The target is an MPN domain-containing protein from Chloroflexota, and the sequence here may be just one domain of it. The site spans two helical stretches and the neighboring loops, with hydrophobic patches among charged side chains. The binder is an 83-residue minibinder that meets it with two helices. All structures and binding effects here are computed rather than measured, so they may be mistaken.

Target sequence: MLIISKKTAEEIIKHARDDIPNECCGILAGTENLVRGHWRVSNAEASPYRYRMDPKEFLNVNYVVEENNWEILAFYHSHTKTEAYPSDTDVRLARLVDWPGAYYLLVSLMSPESPVIRGFCITDNGVDEITIEIR

Starting binder: MEAEESEEEREKVEEMLKRIVAMYAKQLWVYMEEEREERGGDGDDEDEEEEEEEIEEEIEETYEEAREELIEDEAEHRERRAQ

In silico complex, binder last:
Amino acid sequence: MLIISKKTAEEIIKHARDDIPNECCGILAGTENLVRGHWRVSNAEASPYRYRMDPKEFLNVNYVVEENNWEILAFYHSHTKTEAYPSDTDVRLARLVDWPGAYYLLVSLMSPESPVIRGFCITDNGVDEITIEIR
Amino acid sequence: MEAEESEEEREKVEEMLKRIVAMYAKQLWVYMEEEREERGGDGDDEDEEEEEEEIEEEIEETYEEAREELIEDEAEHRERRAQ
């Protein structure tokens, strides 16, 4: 389970819309299951089909997370044309990266007027959807 | 530079840098493999070597750029503590 504020959920959706036609990406951090901070990160692939977080921006985020004694709780990225579910590529990357404790959030703009956010735990054992609680 | 504090902070930040760079290397490798699969494996050995060299160069550039950021951030943190 991951707890995010309504403001954070709205900002993630806005980020995804702002970056069309490209995929967007970013980071959520906080304590336990409560998100306390979020960051847009530039997509270094600059692509409607792939994402890669800008390394300089990611490094800066890690400094802030460490200063607050938080942990990265989730990475997010958008799908501009497909559902909010991890692709085979997303699963391969998540398994290879294996960032401790991180969930993967997908924002789908497949129906642009009805964006969808879903969250997943991705491990060698499979893909399990998590509950996202918006407060 | 306060040796004990700076050394411990540097070790933590270098661990973070290694994790970020390792993540990027894995992403670039996966994307290269997908492009090869989409071509049906029609590339020749010289083209594939060039692709791998480009990935290795990108990884090295990412590492060096991130190291420069670490040096700048340590300077800023030191100034902030002195205030």
């Amino acid at each position: 389970m991951l707890i995010i504020s309504k403001k954070t959920a709205e900002e993630i959706i806005k980020h995804a819309r702002d970056d069309i036609p490209n995929e967007c990406c970013g980071i959520l951090a906080g304590t336990e299951n409560l998100v306390r901070g979020h960051w847009r990160v530039s997509n270094a692939e600059a692509s409607p089909y792939r994402y890669r977080m800008d390394p300089k921006e990611f490094l800066n985020v890690n400094y802030v997370v460490e200063e607050n004694n938080w942990e990265i709780l989730a990475f997010y990225h958008s799908h501009t044309k497909t559902e909010a579910y991890p692709s085979d590529t997303d699963v391969r990357l998540a398994r290879l990266v294996d960032w401790p404790g991180a969930y993967y959030l997908l924002v789908s703009l497949m129906s642009p007027e009805s964006p969808v956010i879903r969250g997943f735990c991705i491990t060698d054992n499979g893909v399990d959807e998590i509950t996202i609680e918006i407060r | 530079m306060e040796a004990e504090e700076s050394e411990e902070e540097r070790e933590k930040v270098e661990e973070m840098l290694k994790r970020i760079v390792a993540m990027y290397a894995k992403q670039l490798w996966v994307y290269m493999e997908e492009e090869r699969e989409e071509r049906g494996g029609d590339g020749d050995d010289e083209d594939e070597e060039e692709e791998e060299e480009e990935i290795e160069e990108e990884i090295e550039e990412t590492y060096e750029e991130a190291r420069e950021e670490l040096i700048e951030d340590e300077a800023e943190h030191r100034e902030r503590r002195a205030q």

Every swap is in the binder, and each trial is compared with the baseline, meaning the best design so far.

## Trial 1: L70V/D73E

On the binder's second helix, L70 packs against the target's L59 and Y63, while D73 only grazes target N60. The pair of swaps is predicted to be tolerated. The shorter valine keeps L59 but loses Y63, which the longer glutamate now reaches, so loss and gain may cancel. The starting design remains the baseline.

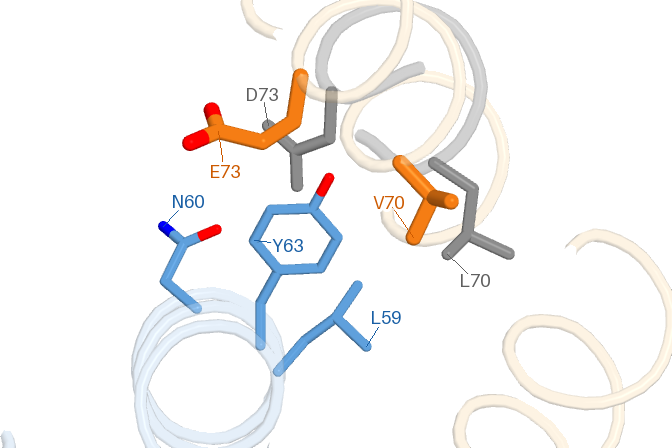
L70V/D73E beside target L59, N60 and Y63, with old side chains in gray, new ones in orange and target residues in blue. These views use one predicted model apiece and draw its polar contacts as dashes; the text counts only contacts that most of the models share.

## Trial 2: E34I/E58Q

E34, on the first helix, forms a salt bridge with target R50 and a hydrogen bond with target T89. Binder E58, on the second, just brushes target R52. Replacing both is predicted to be tolerated and leaves the baseline unchanged. Isoleucine only packs on T89, and glutamine stays marginal. New contacts, from binder E37 to target R92 and binder L17 to target L59, may offset the lost polar bonds.

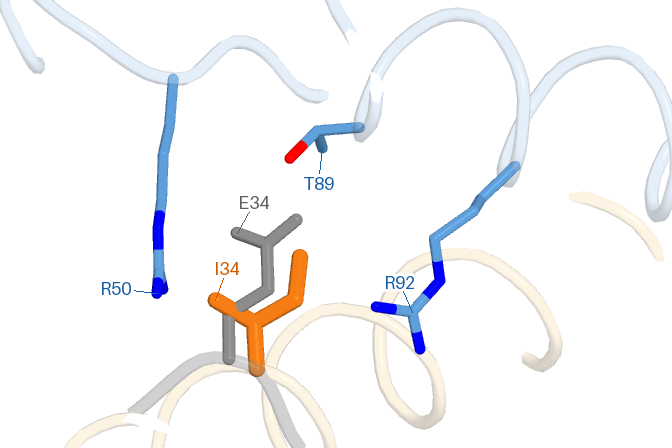
E34I with target R50, T89 and R92.

## Trial 3: E69L

E69, on the second helix, rests against the target's K56. Leucine here is predicted to be tolerated. It packs on target L59 instead, apparently trading one modest contact for another, and is not kept.

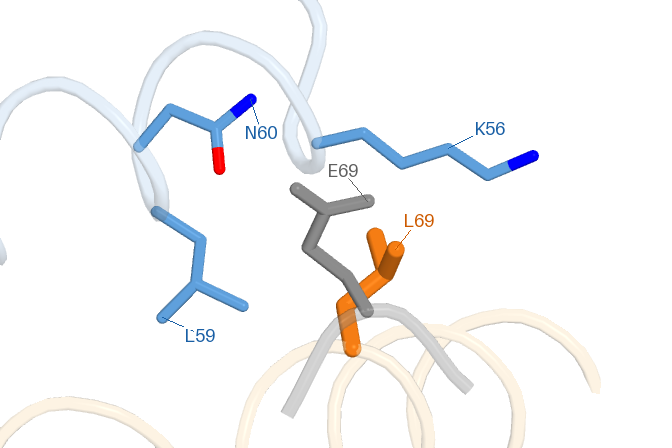
E69L near target K56, L59 and N60.

## Trial 4: E58F/E69D

Binder E58 skims target R52, and E69 lies against target K56. The prediction is that these swaps are tolerated, so the baseline stands. Phenylalanine finds no steady partner, and the shorter aspartate hardly reaches K56. Other contacts shift both ways: binder R81 gains a salt bridge to target E67, for example, while binder T62 leaves target P55.

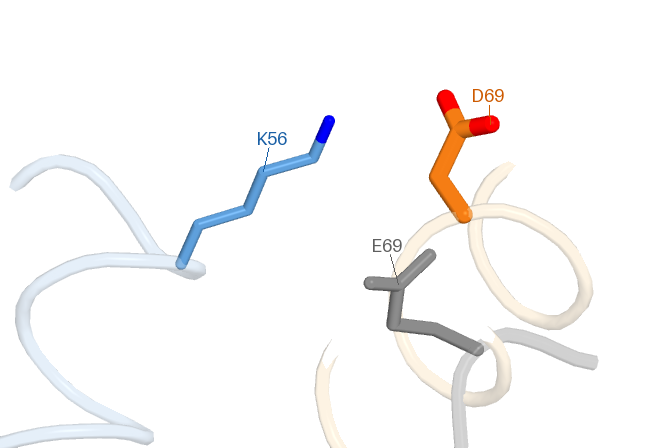
E69D and target K56, with the old binder laid onto the new pose.

## Trial 5: R19S/E69F

R19, on the first helix, packs on the target's W99, and E69 on its K56. This combination is predicted to be tolerated, with no change of baseline. Serine still touches W99, and phenylalanine settles against target N60. With leucine, aspartate and phenylalanine all accepted, position 69 looks undemanding.

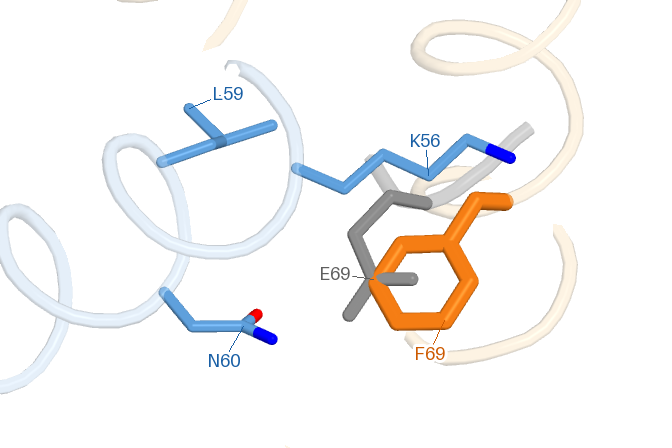
E69F with target K56, L59 and N60.

## Trial 6: V13A/E34F

V13, early in the first helix, touches target Y63, and E34 bonds to target R50 and T89. Changing both is predicted to be tolerated, and neither swap is kept. Alanine loses Y63, and phenylalanine makes only glancing contact with R50 and T89. The original contacts are probably dispensable, though they look useful in the model.

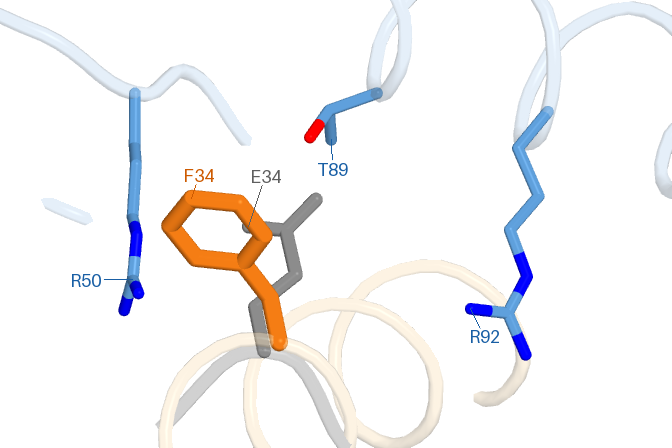
E34F beside target R50, T89 and R92.

## Trial 7: Y31L/R80F

Y31, on the first helix, packs against target E45, R50, T89 and L93 and hydrogen-bonds to R50 and the backbone of target Y51. R80, late in the second helix, has no steady partner. Together the swaps are predicted to be damaging and are dropped. The model no longer places the binder reliably. Leucine lacks tyrosine's reach and hydroxyl group, which makes it the likelier cause, but R80F cannot be excluded.

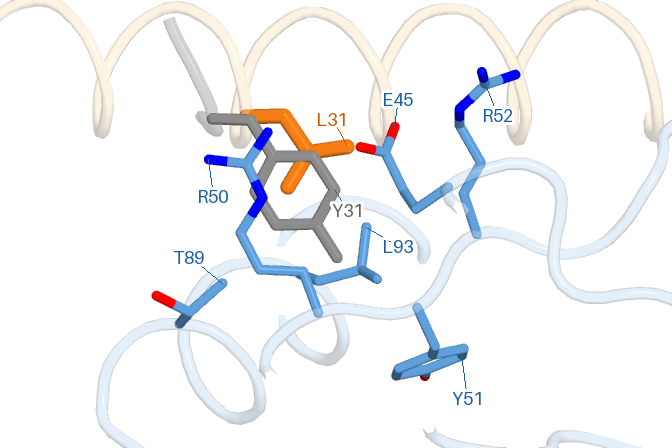
Y31L among target E45, R50, Y51, R52, T89 and L93.

## Trial 8: M23F/E35Y

On the first helix, M23 sits in a hydrophobic pocket formed by target M53, F58 and V97, and E35 pairs with target R50. The result is predicted to be tolerated, so the baseline stays. Phenylalanine keeps the pocket contacts and adds target F75 and W99, while tyrosine gives up the salt bridge. A gain at one position could be masking a loss at the other.

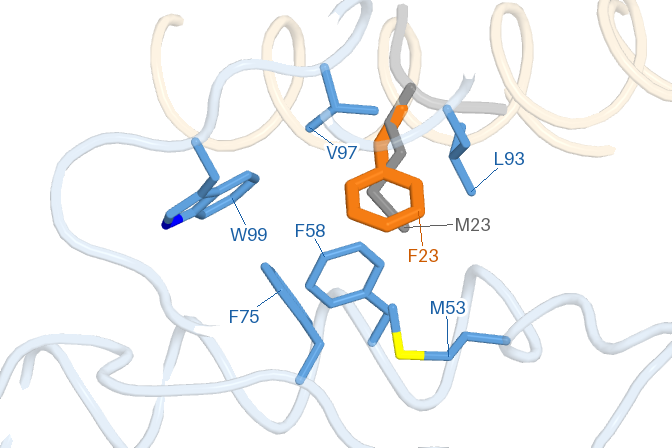
M23F with target M53, F58, F75, L93, V97 and W99.

## Trial 9: V30A/Y31Q

V30 packs on the target's L93, next to binder Y31 and its many contacts around target R50. The double swap is predicted to be damaging and is set aside. No dependable binding pose emerges. Shrinking two neighbors at once may strip too much packing from around L93, but the blame cannot be divided between them.

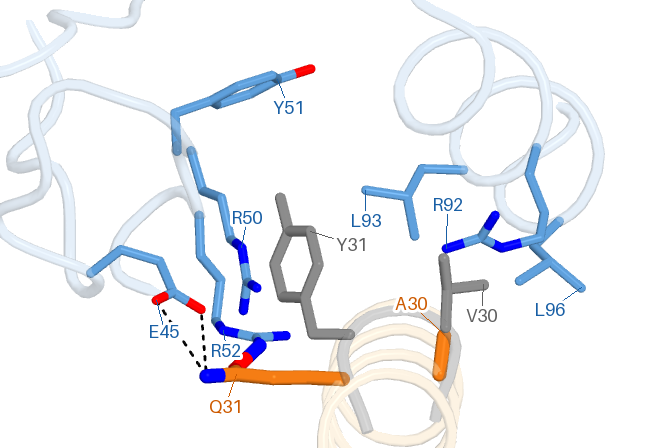
V30A/Y31Q near target E45, R50, Y51, R52, R92, L93 and L96.

## Trial 10: V30H/E33K

V30 touches target L93, and E33, one turn along, forms a salt bridge with target R92. These swaps are predicted to be damaging, and the baseline holds. With the pose uncertain, only general chemistry offers a reason: histidine is bulkier and more polar than valine, and lysine puts a positive charge near an arginine. Either could be responsible.

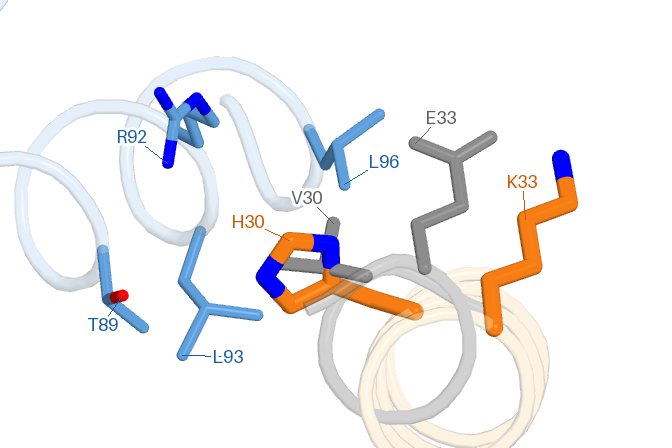
V30H/E33K facing target T89, R92, L93 and L96.

## Trial 11: E58L/R80K

Binder E58 sits at the fringe of target R52, and R80 makes no lasting contact. Both swaps together are predicted to be tolerated but are not adopted. Neither new side chain engages the target steadily, which probably explains why little changes.

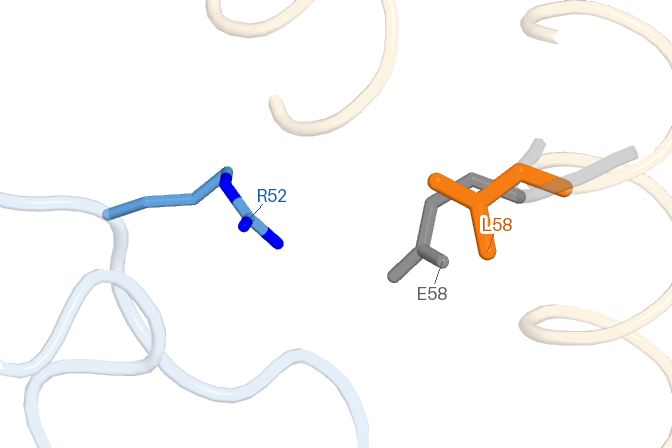
E58L near target R52.

## Trial 12: R19A/Y31D

R19 leans on target W99, and Y31 spans the gap from the target's R50 loop to its L93. The pair is predicted to be damaging and is discarded. Again the binder has no reliable placement. Since a small serine was accepted at position 19, suspicion falls on aspartate, which is short and would bring a negative charge near target E45.

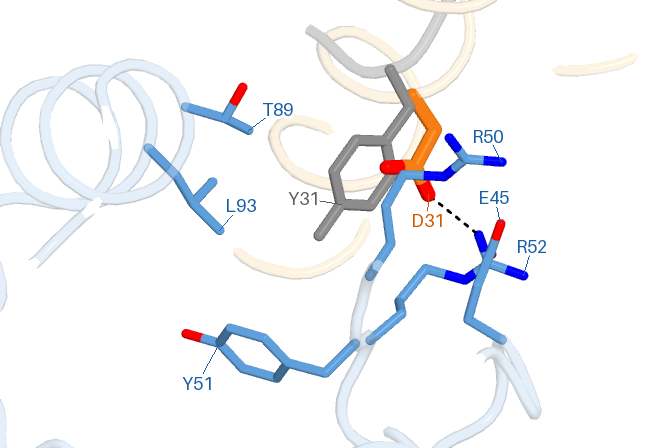
Y31D with target E45, R50, Y51, R52, T89 and L93.

## Trial 13: E34T

E34 links target R50 and T89. Threonine is predicted to be tolerated, leaving the baseline in place. It loses the salt bridge and scarcely meets T89, so this single swap suggests that those bonds add little net affinity in the model, perhaps because water competes for them.

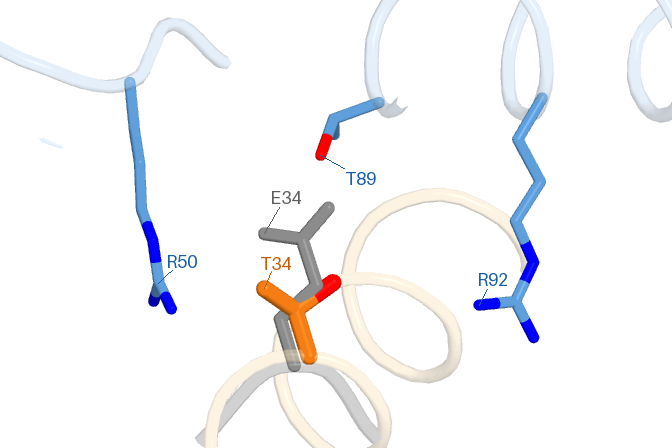
E34T alongside target R50, T89 and R92.

## Trial 14: A66V/H77M

On the second helix, A66 only just reaches target L59, and H77 has no steady contact. This pair is predicted to be advantageous and becomes the new baseline. Valine packs against target P55, K56 and L59, while methionine still has no regular partner. Filling a gap with a branched hydrophobic side chain is the likelier explanation, although neither swap is tested alone.

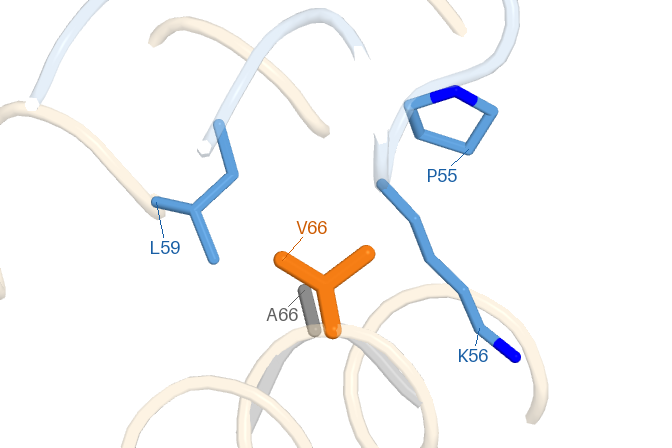
A66V with target P55, K56 and L59.

## Trial 15: D73Q

D73 makes only faint contact with the target's N60. Glutamine is predicted to be advantageous and joins the baseline. It hydrogen-bonds to N60 and packs on target Y63, which binder M16 and M77 now also touch. Its extra length and neutral amide probably both help: glutamate also reached Y63 in trial 1, but made no such hydrogen bond and, paired with L70V, brought no gain.

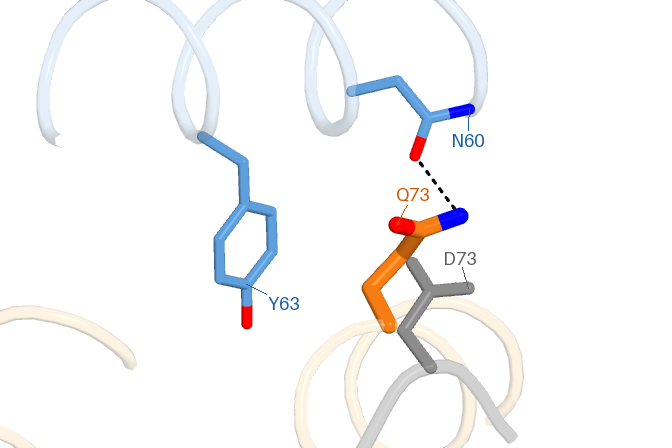
D73Q beside target N60 and Y63.

## Trial 16: M23F/K26A

M23 occupies the pocket of target M53, F58 and V97. Nearby, K26 packs on target L96 and V97 and hydrogen-bonds to the L96 backbone. The two swaps are predicted to be advantageous, and both are carried forward. Phenylalanine extends to target F75, alanine keeps contact with L96, and binder Q27 gains a hydrogen bond to the M53 backbone. A better-filled pocket is plausible, but M23F brought no gain alongside E35Y, so K26A or the newer baseline may matter too.

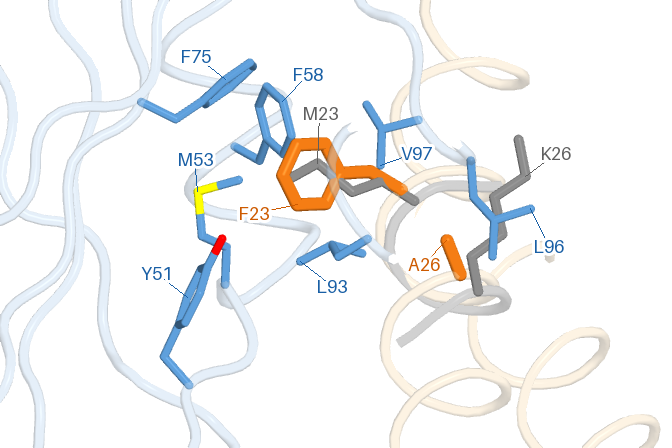
M23F/K26A among target Y51, M53, F58, F75, L93, L96 and V97.

## Trial 17: Y31Q

In this baseline, Y31 packs on target R50, Y51 and T89 and bonds to the Y51 backbone. Glutamine is predicted to be tolerated, though tyrosine is retained. The new side chain packs on R50 and hydrogen-bonds to target R52. So tyrosine is not indispensable: the damage in trial 9 may have depended on V30A, or the improved interface may now absorb the loss.

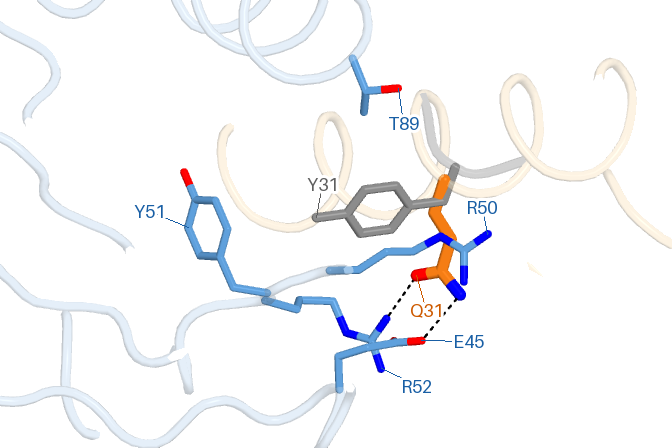
Y31Q near target E45, R50, Y51, R52 and T89.

## Trial 18: E34T

E34 still bonds to target R50 and T89. On the current baseline, threonine is again predicted to be tolerated and is not kept. Its hydroxyl can account for the retained hydrogen bond to T89, and the salt bridge once more seems optional.

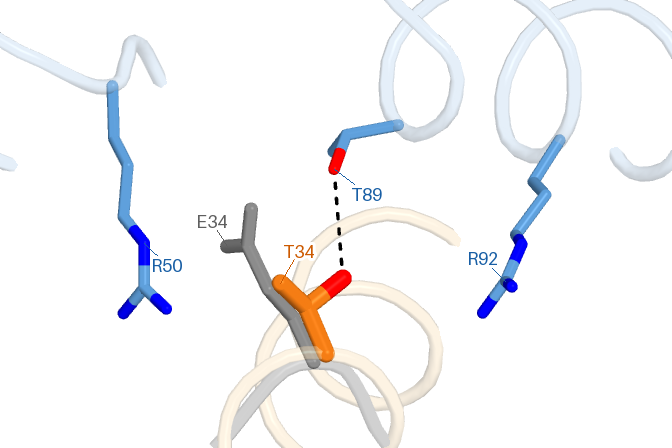
E34T with target R50, T89 and R92.

## Trial 19: E37K

E37, on the first helix, now forms a salt bridge with the target's R92. Reversing its charge is predicted to be tolerated, and the baseline is unchanged. Lysine lies close to the like-charged arginine, so the contacts don't explain the lack of a penalty.

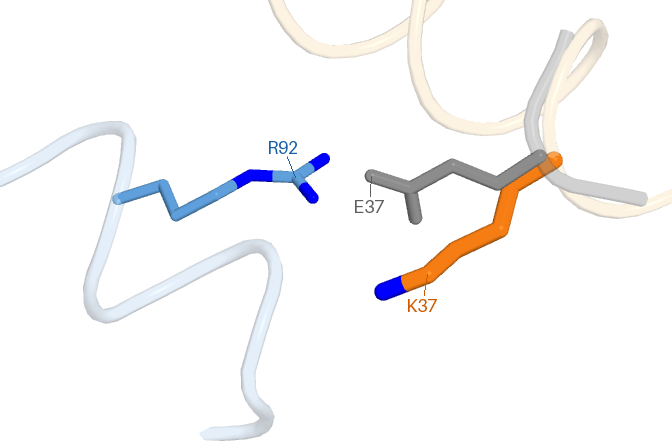
E37K next to target R92.

## The final design

The best design comes from trial 16 and carries M23F/K26A/A66V/D73Q/H77M. It is predicted to bind far better than the start, with a confidently modelled interface.

Final binder: MEAEESEEEREKVEEMLKRIVAFYAAQLWVYMEEEREERGGDGDDEDEEEEEEEIEEEIEETYEEVREELIEQEAEMRERRAQ

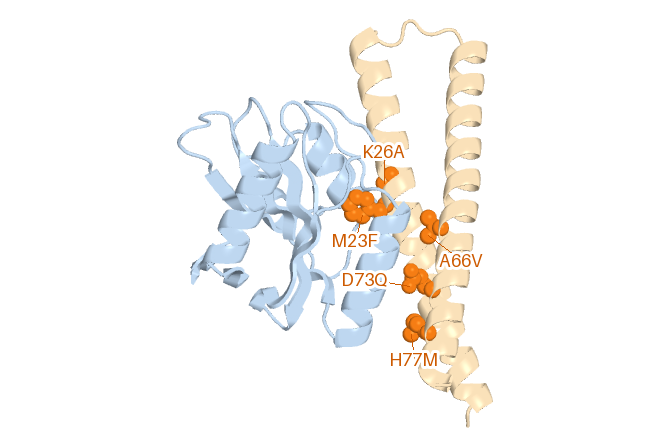
The whole final complex, with the target in pale blue, the binder in pale orange and side chains that differ from the start as orange spheres.

## What this target wants

The predictions favor close hydrophobic packing in two places. Binder position 23 fills the pocket of target M53, F58, F75 and V97, best so far as phenylalanine with alanine at 26. On the second helix, valine at 66 covers target P55 and L59, with binder I20 packing on the same residues. At 73 they favor glutamine, which can both bond to target N60 and rest on Y63.

Along the target's R50 to M53 loop, binder Y24, Q27 and Y31 combine packing with hydrogen bonds. Valine at 30 and tyrosine at 31 are the safest choices, though glutamine can serve at 31 in the improved design. The combinations to avoid are those predicted to be damaging, all of which alter 30 or 31, including the one that also places lysine at 33 near target R92.

Binder positions 34, 37, 58 and 69 accept the substitutions tried with little predicted effect, so the salt bridges at 34 and 37 appear to matter less than a snug fit at the hydrophobic patches.